# Side-chain requirements of a minibinder against YceD

The target is YceD, the large ribosomal RNA subunit accumulation protein, from Succinivibrionaceae. The site considered here spans helices and loops and presents both charged and nonpolar side chains.

Target sequence: MRDFNLPLAEKVDFHVLAKNEADYSLTLPQAMFTRLKASCNGLIGDAALKVHFFYDLQGLACIEGSLKMKVSLTCERCLQPFEQELDAVFLSTCDEAKARSLRLEEKYDCVELDEDGLFDLYHYLEDCLLLELPFAPRHPEGSEECALAGEDWSFGEEIKEENPFAGLKDLMAGKKAGK

Starting sequence of the 94-residue helical minibinder: GIYYPQMPENPNDMFRLVQDIRAGRAPPELAGLSDGQRARVVADNRPVANRNLRKIEEQAAAAGPDAPAHYDEQVDILLRRASRSVARSVRRLQ

A model of the two together, with the target as the first chain:
């Protein structure tokens, strides 16, 4: 048995990898994650990918694994930077019709293949990391680096949006001309 | 012929589309389908619409006074995944 550190191609043949039960443990350079970098103060180190392609017991071609990366975020409490490790765990299938017919759409996220049957793996992986970003980034409780750590910060500021979509709509509408 | 829905690209229209699906309503983008096809597309996509809207709602509830810049990107990913699932269902039924 040997250590397998081969970098993945940008697009891969999902079905071939699943048929071969491909299993990778790779370090992905941070330069691959430009959208994530734009959402953070910065990226700290490279990403650790563990990924397995397989056919499940019902014949669906699947991808599963984890992607870990440290990022620098701005604490919303003290406005100073802090490190956060993202740990995206994923399980998806490219066989959407079969998953639906077997009523497995709650178990699997479905992914698309392009017109050549190829899967845009790195775009998918970056989406997974983006979705792990904390919505309200803050230093861990009890952190000495946070000037307000350990204080009672509960003067109603943490919520009180009775309609959570009101804030969302304002953000999306305010940026509609730009996006 | 094959019906090609004009799927929304902007966030507000994607949000409305996905909310219609969760509510069991056929969004206007499905108007070219038969009544049975529309009902099938809505029913097939209700789970992903519900799941992704719940994730958005949970993140919004966890927000502090100001939403962070990456919130727009996360919402776009979740809405786009649900919207594209609808488009794939329309293509599959034809």
């Amino acid at each position: 048995m040997r250590d397998f550190n081969l970098p993945l191609a940008e697009k891969v043949d999902f079905h071939v990898l699943a048929k071969n039960e491909a299993d990778y443990s790779l370090t992905l350079p941070q330069a691959m994650f430009t959208r994530l970098k734009a959402s953070c103060n910065g990226l700290i180190g490279d990403a650790a990918l563990k990924v397995h392609f397989f056919y499940d017991l019902q014949g669906l071609a699947c991808i599963e694994g984890s992607l870990k990366m440290k990022v620098s975020l701005t604490c919303e409490r003290c406005l100073q930077p802090f490190e956060q490790e993202l740990d995206a765990v994923f399980l998806s299938t490219c066989d959407e019709a079969k998953a639906r017919s077997l009523r497995l759409e709650e178990k699997y996220d479905c992914v698309e293949l392009d017109e050549d049957g190829l899967f845009d793996l790195y775009h998918y992986l970056e989406d997974c990391l983006l979705l792990e970003l904390p919505f309200a980034p803050r230093h861990p409780e009890g952190s000495e680096e946070c000037a307000l750590a350990g204080e009672d910060w509960s003067f109603g500021e943490e919520i009180k949006e009775e309609n959570p979509f009101a804030g969302l709509k304002d953000l999306m509408a305010g940026k509609k001309a730009g996006k | 012929g094959i019906y090609y829905p004009q799927m929304p690209e902007n966030p507000n229209d994607m949000f409305r589309l996905v909310q219609d699906i969760r509510a069991g309503r056929a969004p206007p983008e499905l108007a070219g389908l038969s009544d049975g096809q529309r009902a099938r597309v809505v029913a097939d996509n209700r789970p992903v619409a519900n799941r992704n809207l719940r994730k958005i709602e949970e993140q919004a509830a966890a927000a502090g006074p100001d939403a962070p810049a990456h919130y727009d990107e996360q919402v776009d990913i979740l809405l786009r995944r649900a919207s594209r699932s609808v488009a794939r269902s329309v293509r599959r039924l034809q």

Structures and outcomes alike are computational: each verdict rests on a prediction rather than an assay. Every candidate is made from, and compared with, the best design so far, called the reference.

## 1. P65A and R88E

Together, P65A and R88E weaken predicted binding. The binder's loop residue Pro65 has no stable contact, whereas Arg88, on helix 3, forms salt bridges with target Glu96 and Glu112. The candidate cannot be placed reliably on the target. Repulsion between carboxylates is a plausible cause, although neither mutation is isolated.

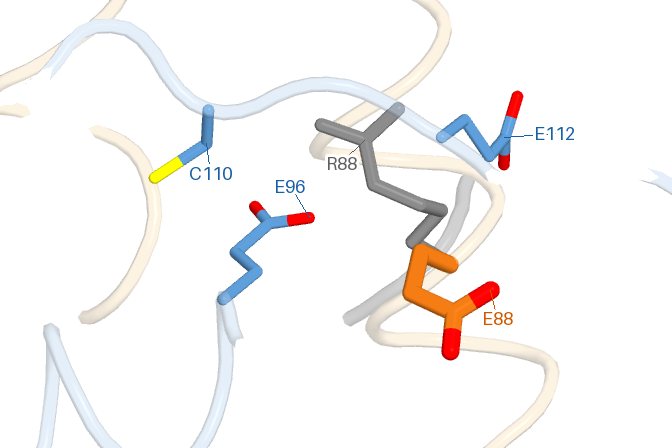
R88E beside target Glu96, Cys110 and Glu112, with the old side chain gray, the new one orange and target residues blue. In every panel, a dashed line is a polar contact in that particular model; the text counts only contacts that most of the models share.

## 2. D44E and P65R

With D44E and P65R, predicted binding is stronger. On binder helix 2, Glu44 keeps a backbone hydrogen bond to target Arg100, while the binder shifts and its new Arg65 rests against target Glu76. A long, positive side chain may suit this acidic neighbour, but either mutation could contribute. The candidate becomes the reference.

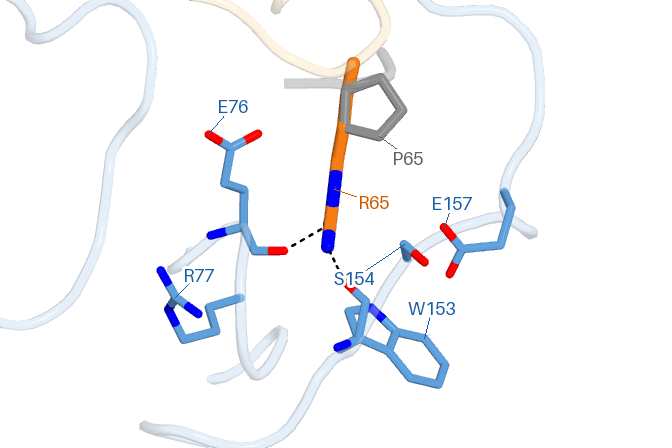
P65R with target Glu76, Arg77 and Trp153.

## 3. R88H

R88H alone makes predicted binding much weaker. The binder moves, and its His88 lies against target Glu96 without either of arginine's salt bridges. Histidine is shorter and mostly neutral, which suggests that target Glu96 and Glu112 favor a positive charge with long reach.

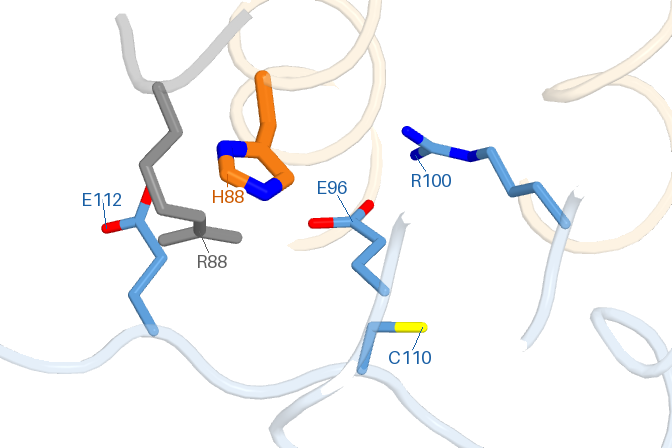
R88H among target Glu96, Arg100 and Glu112.

## 4. A60G, L78F and R88Y

Combining A60G, L78F and R88Y gives much weaker predicted binding, with no dependable pose. In the reference, binder Ala60 grazes target Phe135, and binder Leu78 packs against target Leu131. Glycine may loosen helix 2, phenylalanine may crowd the leucine contact, and tyrosine cannot replace the salt bridges of binder Arg88. These effects cannot be separated.

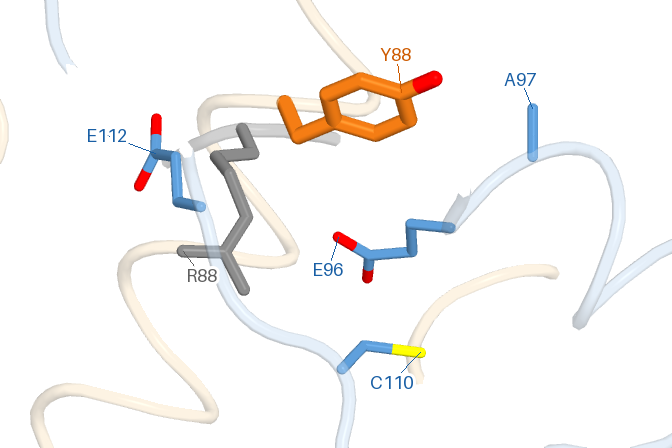
R88Y with target Glu96, Ala97 and Glu112.

## 5. K55R

K55R strengthens predicted binding. Lys55, on binder helix 2, has no consistent partner; in the adjusted pose, arginine hydrogen-bonds to the backbone of target Leu131 and forms a salt bridge with target Glu132. Since charge is unchanged, the gain probably reflects the guanidinium group's reach and additional hydrogen-bond donors. The mutation is carried forward.

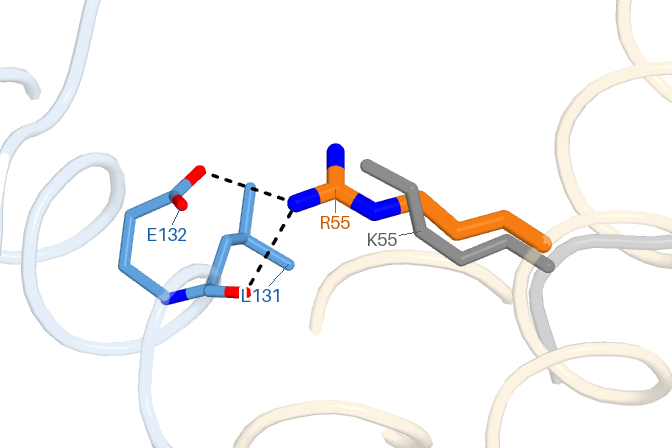
K55R beside target Leu131 and Glu132.

## 6. I77Q

After I77Q, predicted binding is much weaker. Ile77, on binder helix 3, sits against target Asp127, Leu130 and Leu131, and with glutamine no reliable arrangement emerges. The two leucines probably need a nonpolar partner, since burying an amide without satisfying its hydrogen bonds is costly.

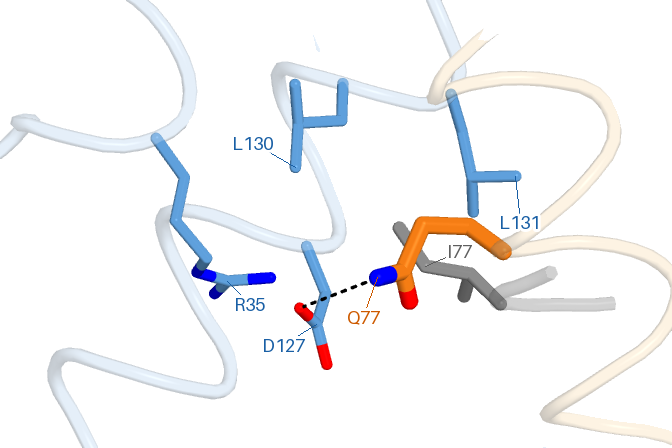
I77Q with target Asp127, Leu130 and Leu131.

## 7. A63W, R65E and S85K

The candidate carrying A63W, R65E and S85K is predicted to bind more weakly. In the binder's loop, Trp63 packs against target Phe135 and Ala136 and hydrogen-bonds to the former's backbone, but Glu65 loses the salt bridge that arginine now makes with target Glu76.

On binder helix 3, Lys85 exchanges serine's hydrogen bonds to target Glu96 and Arg100 for salt bridges with target Glu96 and Glu105, bringing positive charge near Arg100. Binder Glu44 and Asn45 also lose their hydrogen bonds to that arginine as the pose shifts. The losses apparently outweigh the gains.

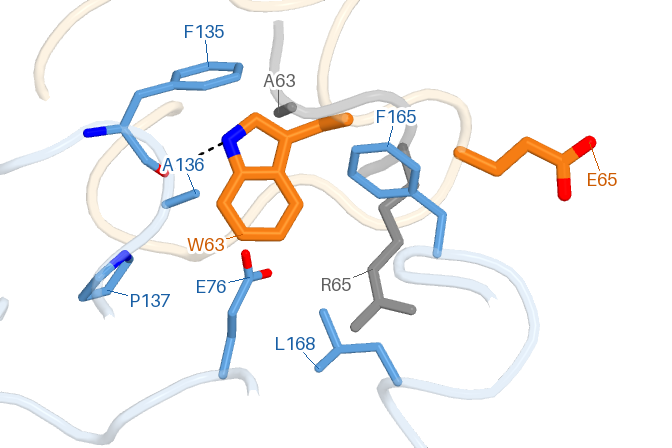
A63W and R65E, with the old binder overlaid on the new pose, near target Glu76, Phe135 and Ala136.

## 8. F15Y, N45F and R88L

F15Y, N45F and R88L greatly weaken predicted binding and leave the pose uncertain. On binder helix 1, tyrosine adds a hydroxyl where Phe15 meets target Phe165 and Leu168. The other mutations remove the amide that hydrogen-bonds to target Arg100 and the charge that pairs with target Glu96 and Glu112. Judging from R88H, the lost charge could account for much of the decline.

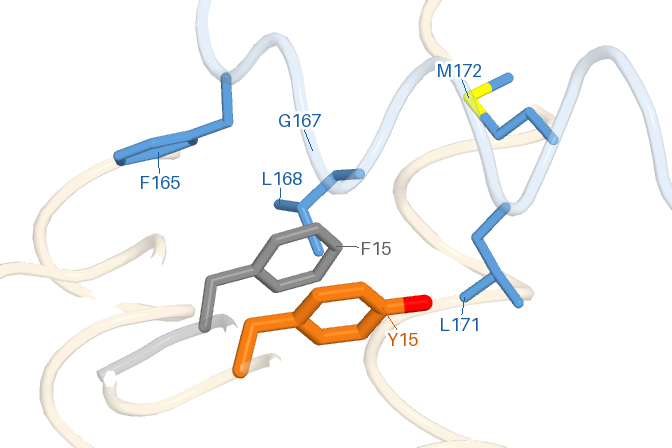
F15Y among target Phe165, Leu168, Leu171 and Met172.

## 9. N12S and N45S

N12S with N45S yields weaker predicted binding. On binder helix 1, Ser12 gains only a glancing contact with target Leu171. On helix 2, Ser45 scarcely reaches target Arg100, losing asparagine's hydrogen bond. Serine may be too short here, although the second mutation and a shifted pose complicate that reading.

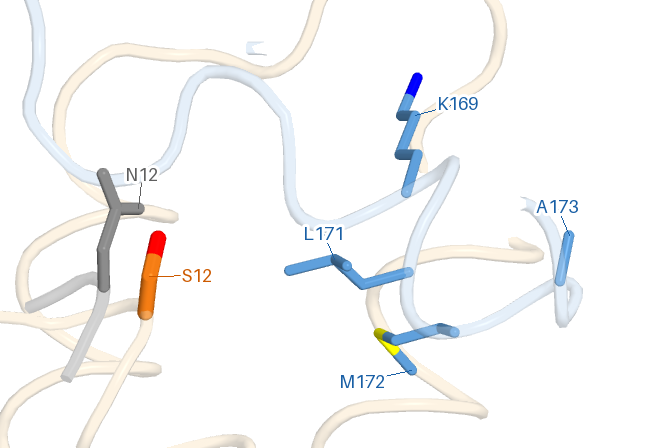
N12S near target Leu171, Met172 and Ala173.

## 10. N45S, Q59M and Y71F

When N45S accompanies Q59M and Y71F, predicted binding is again weaker. Binder Met59 and Phe71 both retain contact with target Phe135, and the latter adds target Leu171. Despite further packing in the shifted pose, binder position 45 loses its hydrogen bond, and binder Arg84 cedes its salt bridge with target Glu112 to binder Arg91. The recurrence of N45S implicates it without isolating it.

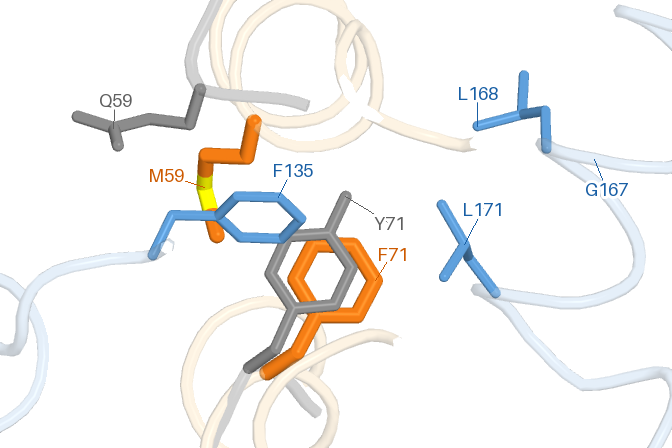
Y71F and Q59M with target Phe135, Leu168 and Leu171.

## 11. E44M, E57S and R92E

E44M, E57S and R92E leave predicted binding weaker. Binder Met44 preserves the contacts with target Arg100, and binder Ser57 gains one with target Pro164. On binder helix 3, Arg92 pairs with target Glu96 while lying near target Arg100; glutamate reverses this, pairing with the arginine and approaching the acid. One repulsion replaces another, so the contacts do not clearly explain the result.

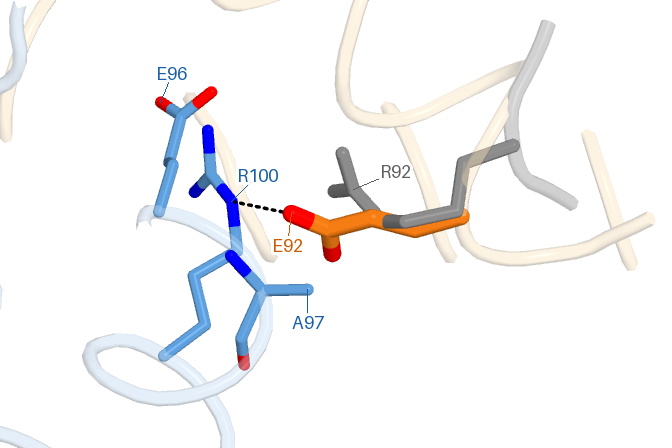
R92E beside target Glu96, Ala97 and Arg100.

## 12. R84K and S89Y

For R84K and S89Y, both on binder helix 3, predicted binding is much weaker. Lys84 keeps the salt bridge to target Glu112 and adds contact with target Glu96, while binder Tyr89 loses only serine's marginal contact with target Arg100. The pose shifts, but these modest changes leave the size of the decline unexplained.

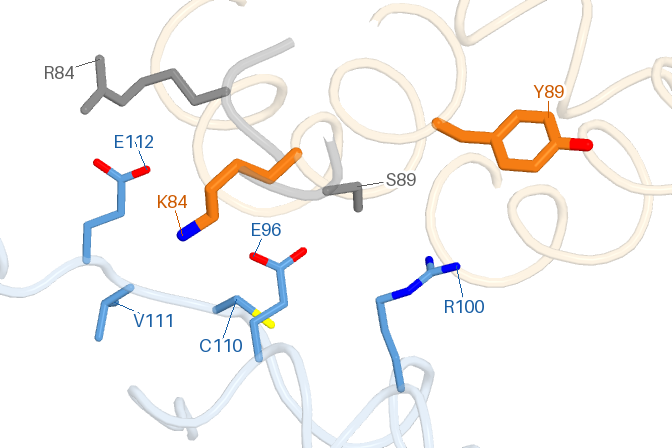
R84K and S89Y with target Glu96, Arg100 and Glu112.

## 13. V48I, Q59M and D66N

V48I, Q59M and D66N produce stronger predicted binding. Binder positions 48 and 66 have no persistent contact before or after, and Met59 packs against target Phe135 as glutamine does. The benefit may come from repositioning, which brings binder Phe15, Glu57 and Ala62 against target Leu171, Met172 and Phe135, respectively. All three mutations enter the reference.

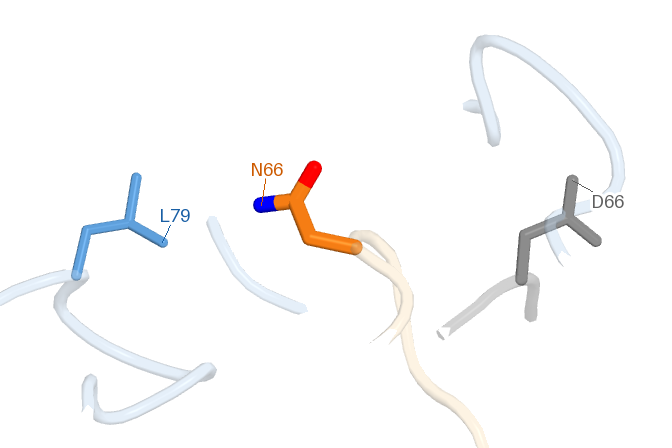
D66N near target Leu79, with the old binder overlaid on the new pose.

## 14. F15L, R55M and R81K

With F15L, R55M and R81K, predicted binding is stronger. On binder helix 3, Lys81 replaces arginine's faint contacts with a salt bridge to target Asp109. Binder Leu15 keeps target Met172 but relinquishes Leu168 and Leu171. Binder Met55 gives up its hydrogen bond and packing with target Leu131 and merely brushes target Phe135, which binder Glu58 now contacts. The salt bridge and altered pose may outweigh these losses, and the three mutations are carried forward together.

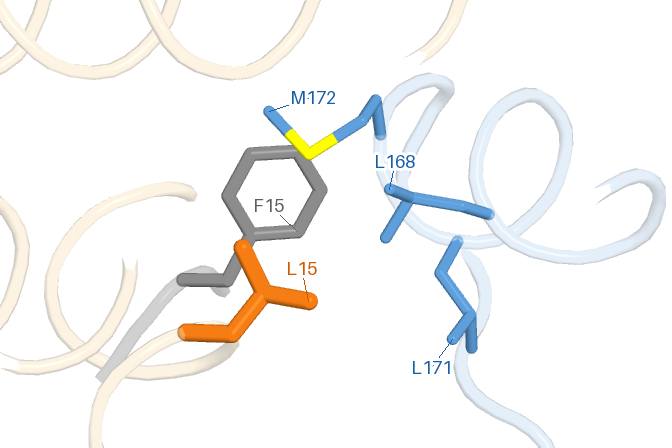
F15L among target Leu168, Leu171 and Met172.

## 15. N12D and P68I

Introducing N12D and P68I weakens predicted binding. Binder position 12 remains without a regular partner, while loop position 68 loses its packing against target Pro137 as the pose changes. Proline's rigid ring may hold the loop in a suitable shape, although an effect of the added charge cannot be excluded.

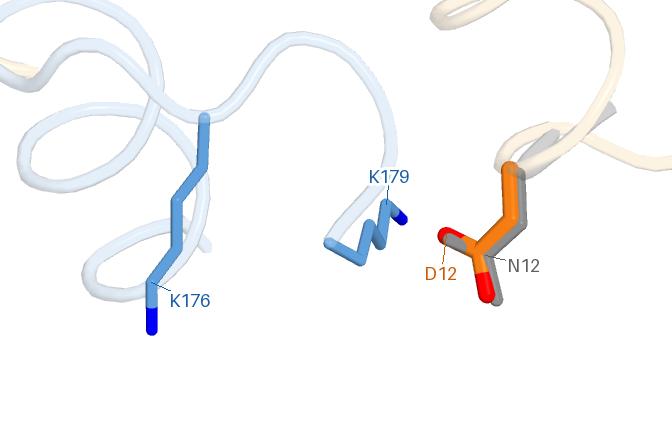
N12D with target Lys176 and Lys179.

## 16. S85D and R88Y

The pair S85D and R88Y makes predicted binding much weaker, and the binder finds no convincing placement. In the reference, binder Ser85 lightly touches target Glu96 and Arg100, and binder Arg88 forms a salt bridge with that glutamate. Adding an acid while removing a positive charge probably leaves this face poorly matched to the target.

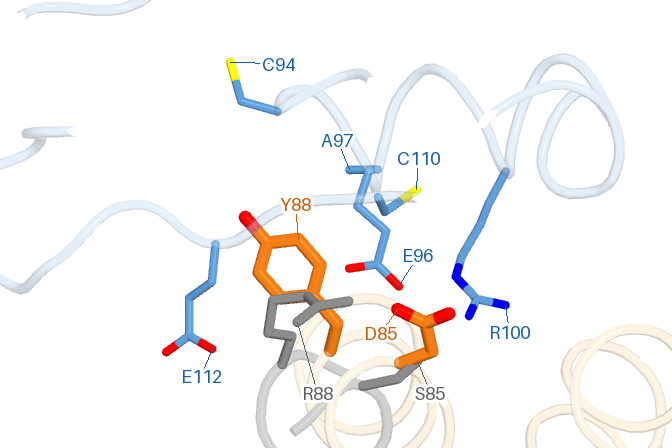
R88Y and S85D near target Glu96, Arg100 and Glu112.

## 17. L53F, I56V and R88N

L53F, I56V and R88N result in much weaker predicted binding. Positions 53 and 56 on binder helix 2 both lose target Met172, with valine meeting target Leu168 instead. Binder Asn88 hydrogen-bonds to target Glu96 and Glu112, but the salt bridges from binder positions 88 and 92 disappear in the new pose. Neutral hydrogen bonds seem an inadequate substitute, though the lost packing may also matter.

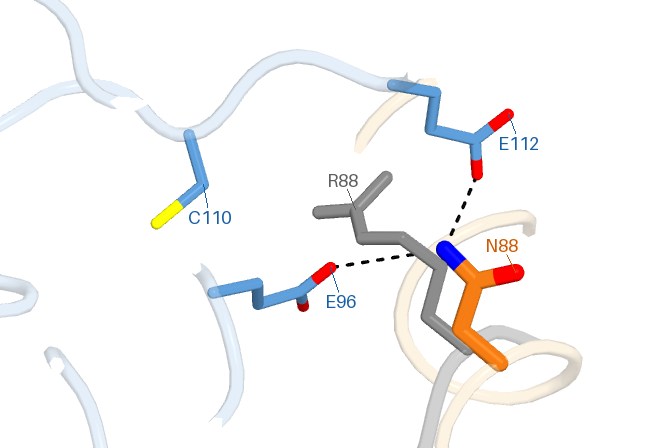
R88N beside target Glu96, Cys110 and Glu112.

## 18. E58R, M59L and Q74V

With E58R, M59L and Q74V, the candidate is predicted to bind more weakly. Binder positions 58 and 59 still contact target Phe135. On binder helix 3, however, valine cannot reproduce the hydrogen bonds from Gln74 to the backbone of target Leu130 and Leu133. Their loss is a likely contributor, alongside a shift that separates binder Pro68 from target Pro137.

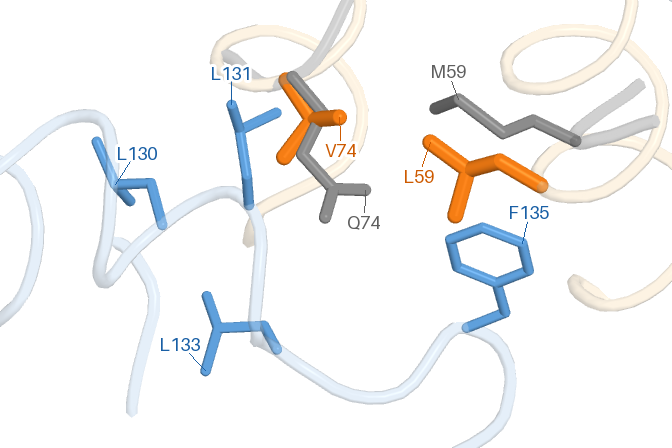
Q74V and M59L with target Leu130, Leu131, Leu133 and Phe135.

## The resulting design

Candidate 14 is the best overall, with a confidently modelled interface and much stronger predicted binding than the starting design. Relative to that design, it carries F15L, D44E, V48I, K55M (by way of arginine), Q59M, P65R, D66N and R81K.

Final sequence: GIYYPQMPENPNDMLRLVQDIRAGRAPPELAGLSDGQRARVVAENRPIANRNLRMIEEMAAAAGRNAPAHYDEQVDILLRKASRSVARSVRRLQ

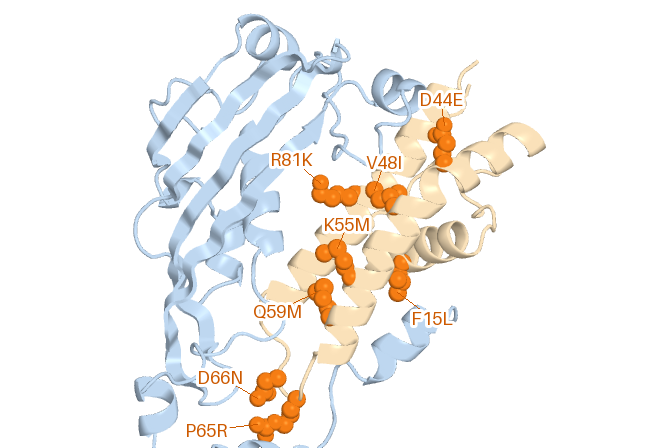
The final complex, with the target pale blue, the binder pale orange and side chains that differ from the start as orange spheres.

## What the predictions favor

The predictions favor a binder whose helix 3 presents positive charge to the target's acidic patch: binder Lys81 pairs with target Asp109, binder Arg84 with target Glu112, and binder Arg88 and Arg92 with target Glu96. Arginine at 88 is the best supported, since every candidate replacing it has weaker predicted binding, including one with no other mutation.

Earlier on the same helix, nonpolar Ile77 and Leu78 cover the patch formed by target Leu130 and Leu131, and a single mutation supports the importance of Ile77. Polar contacts border this patch: binder Gln74 and His70 hydrogen-bond to the target backbone, and binder Glu73 pairs with target Arg35, although positions 70 and 73 are untested. Further nonpolar packing joins binder Leu15, Leu53 and Ile56 to target Met172, binder Met59 to target Phe135, and binder Pro68 to target Pro137.

The predictions most clearly disfavor a neutral or acidic residue at binder position 88 and a polar one at 77. Less certainly, because the mutations come in groups, they disfavor shortening binder Asn45, replacing Pro68 or Gln74, and combining R84K with S89Y. They favor keeping the charged and nonpolar core of helix 3 intact while adjusting the residues around it.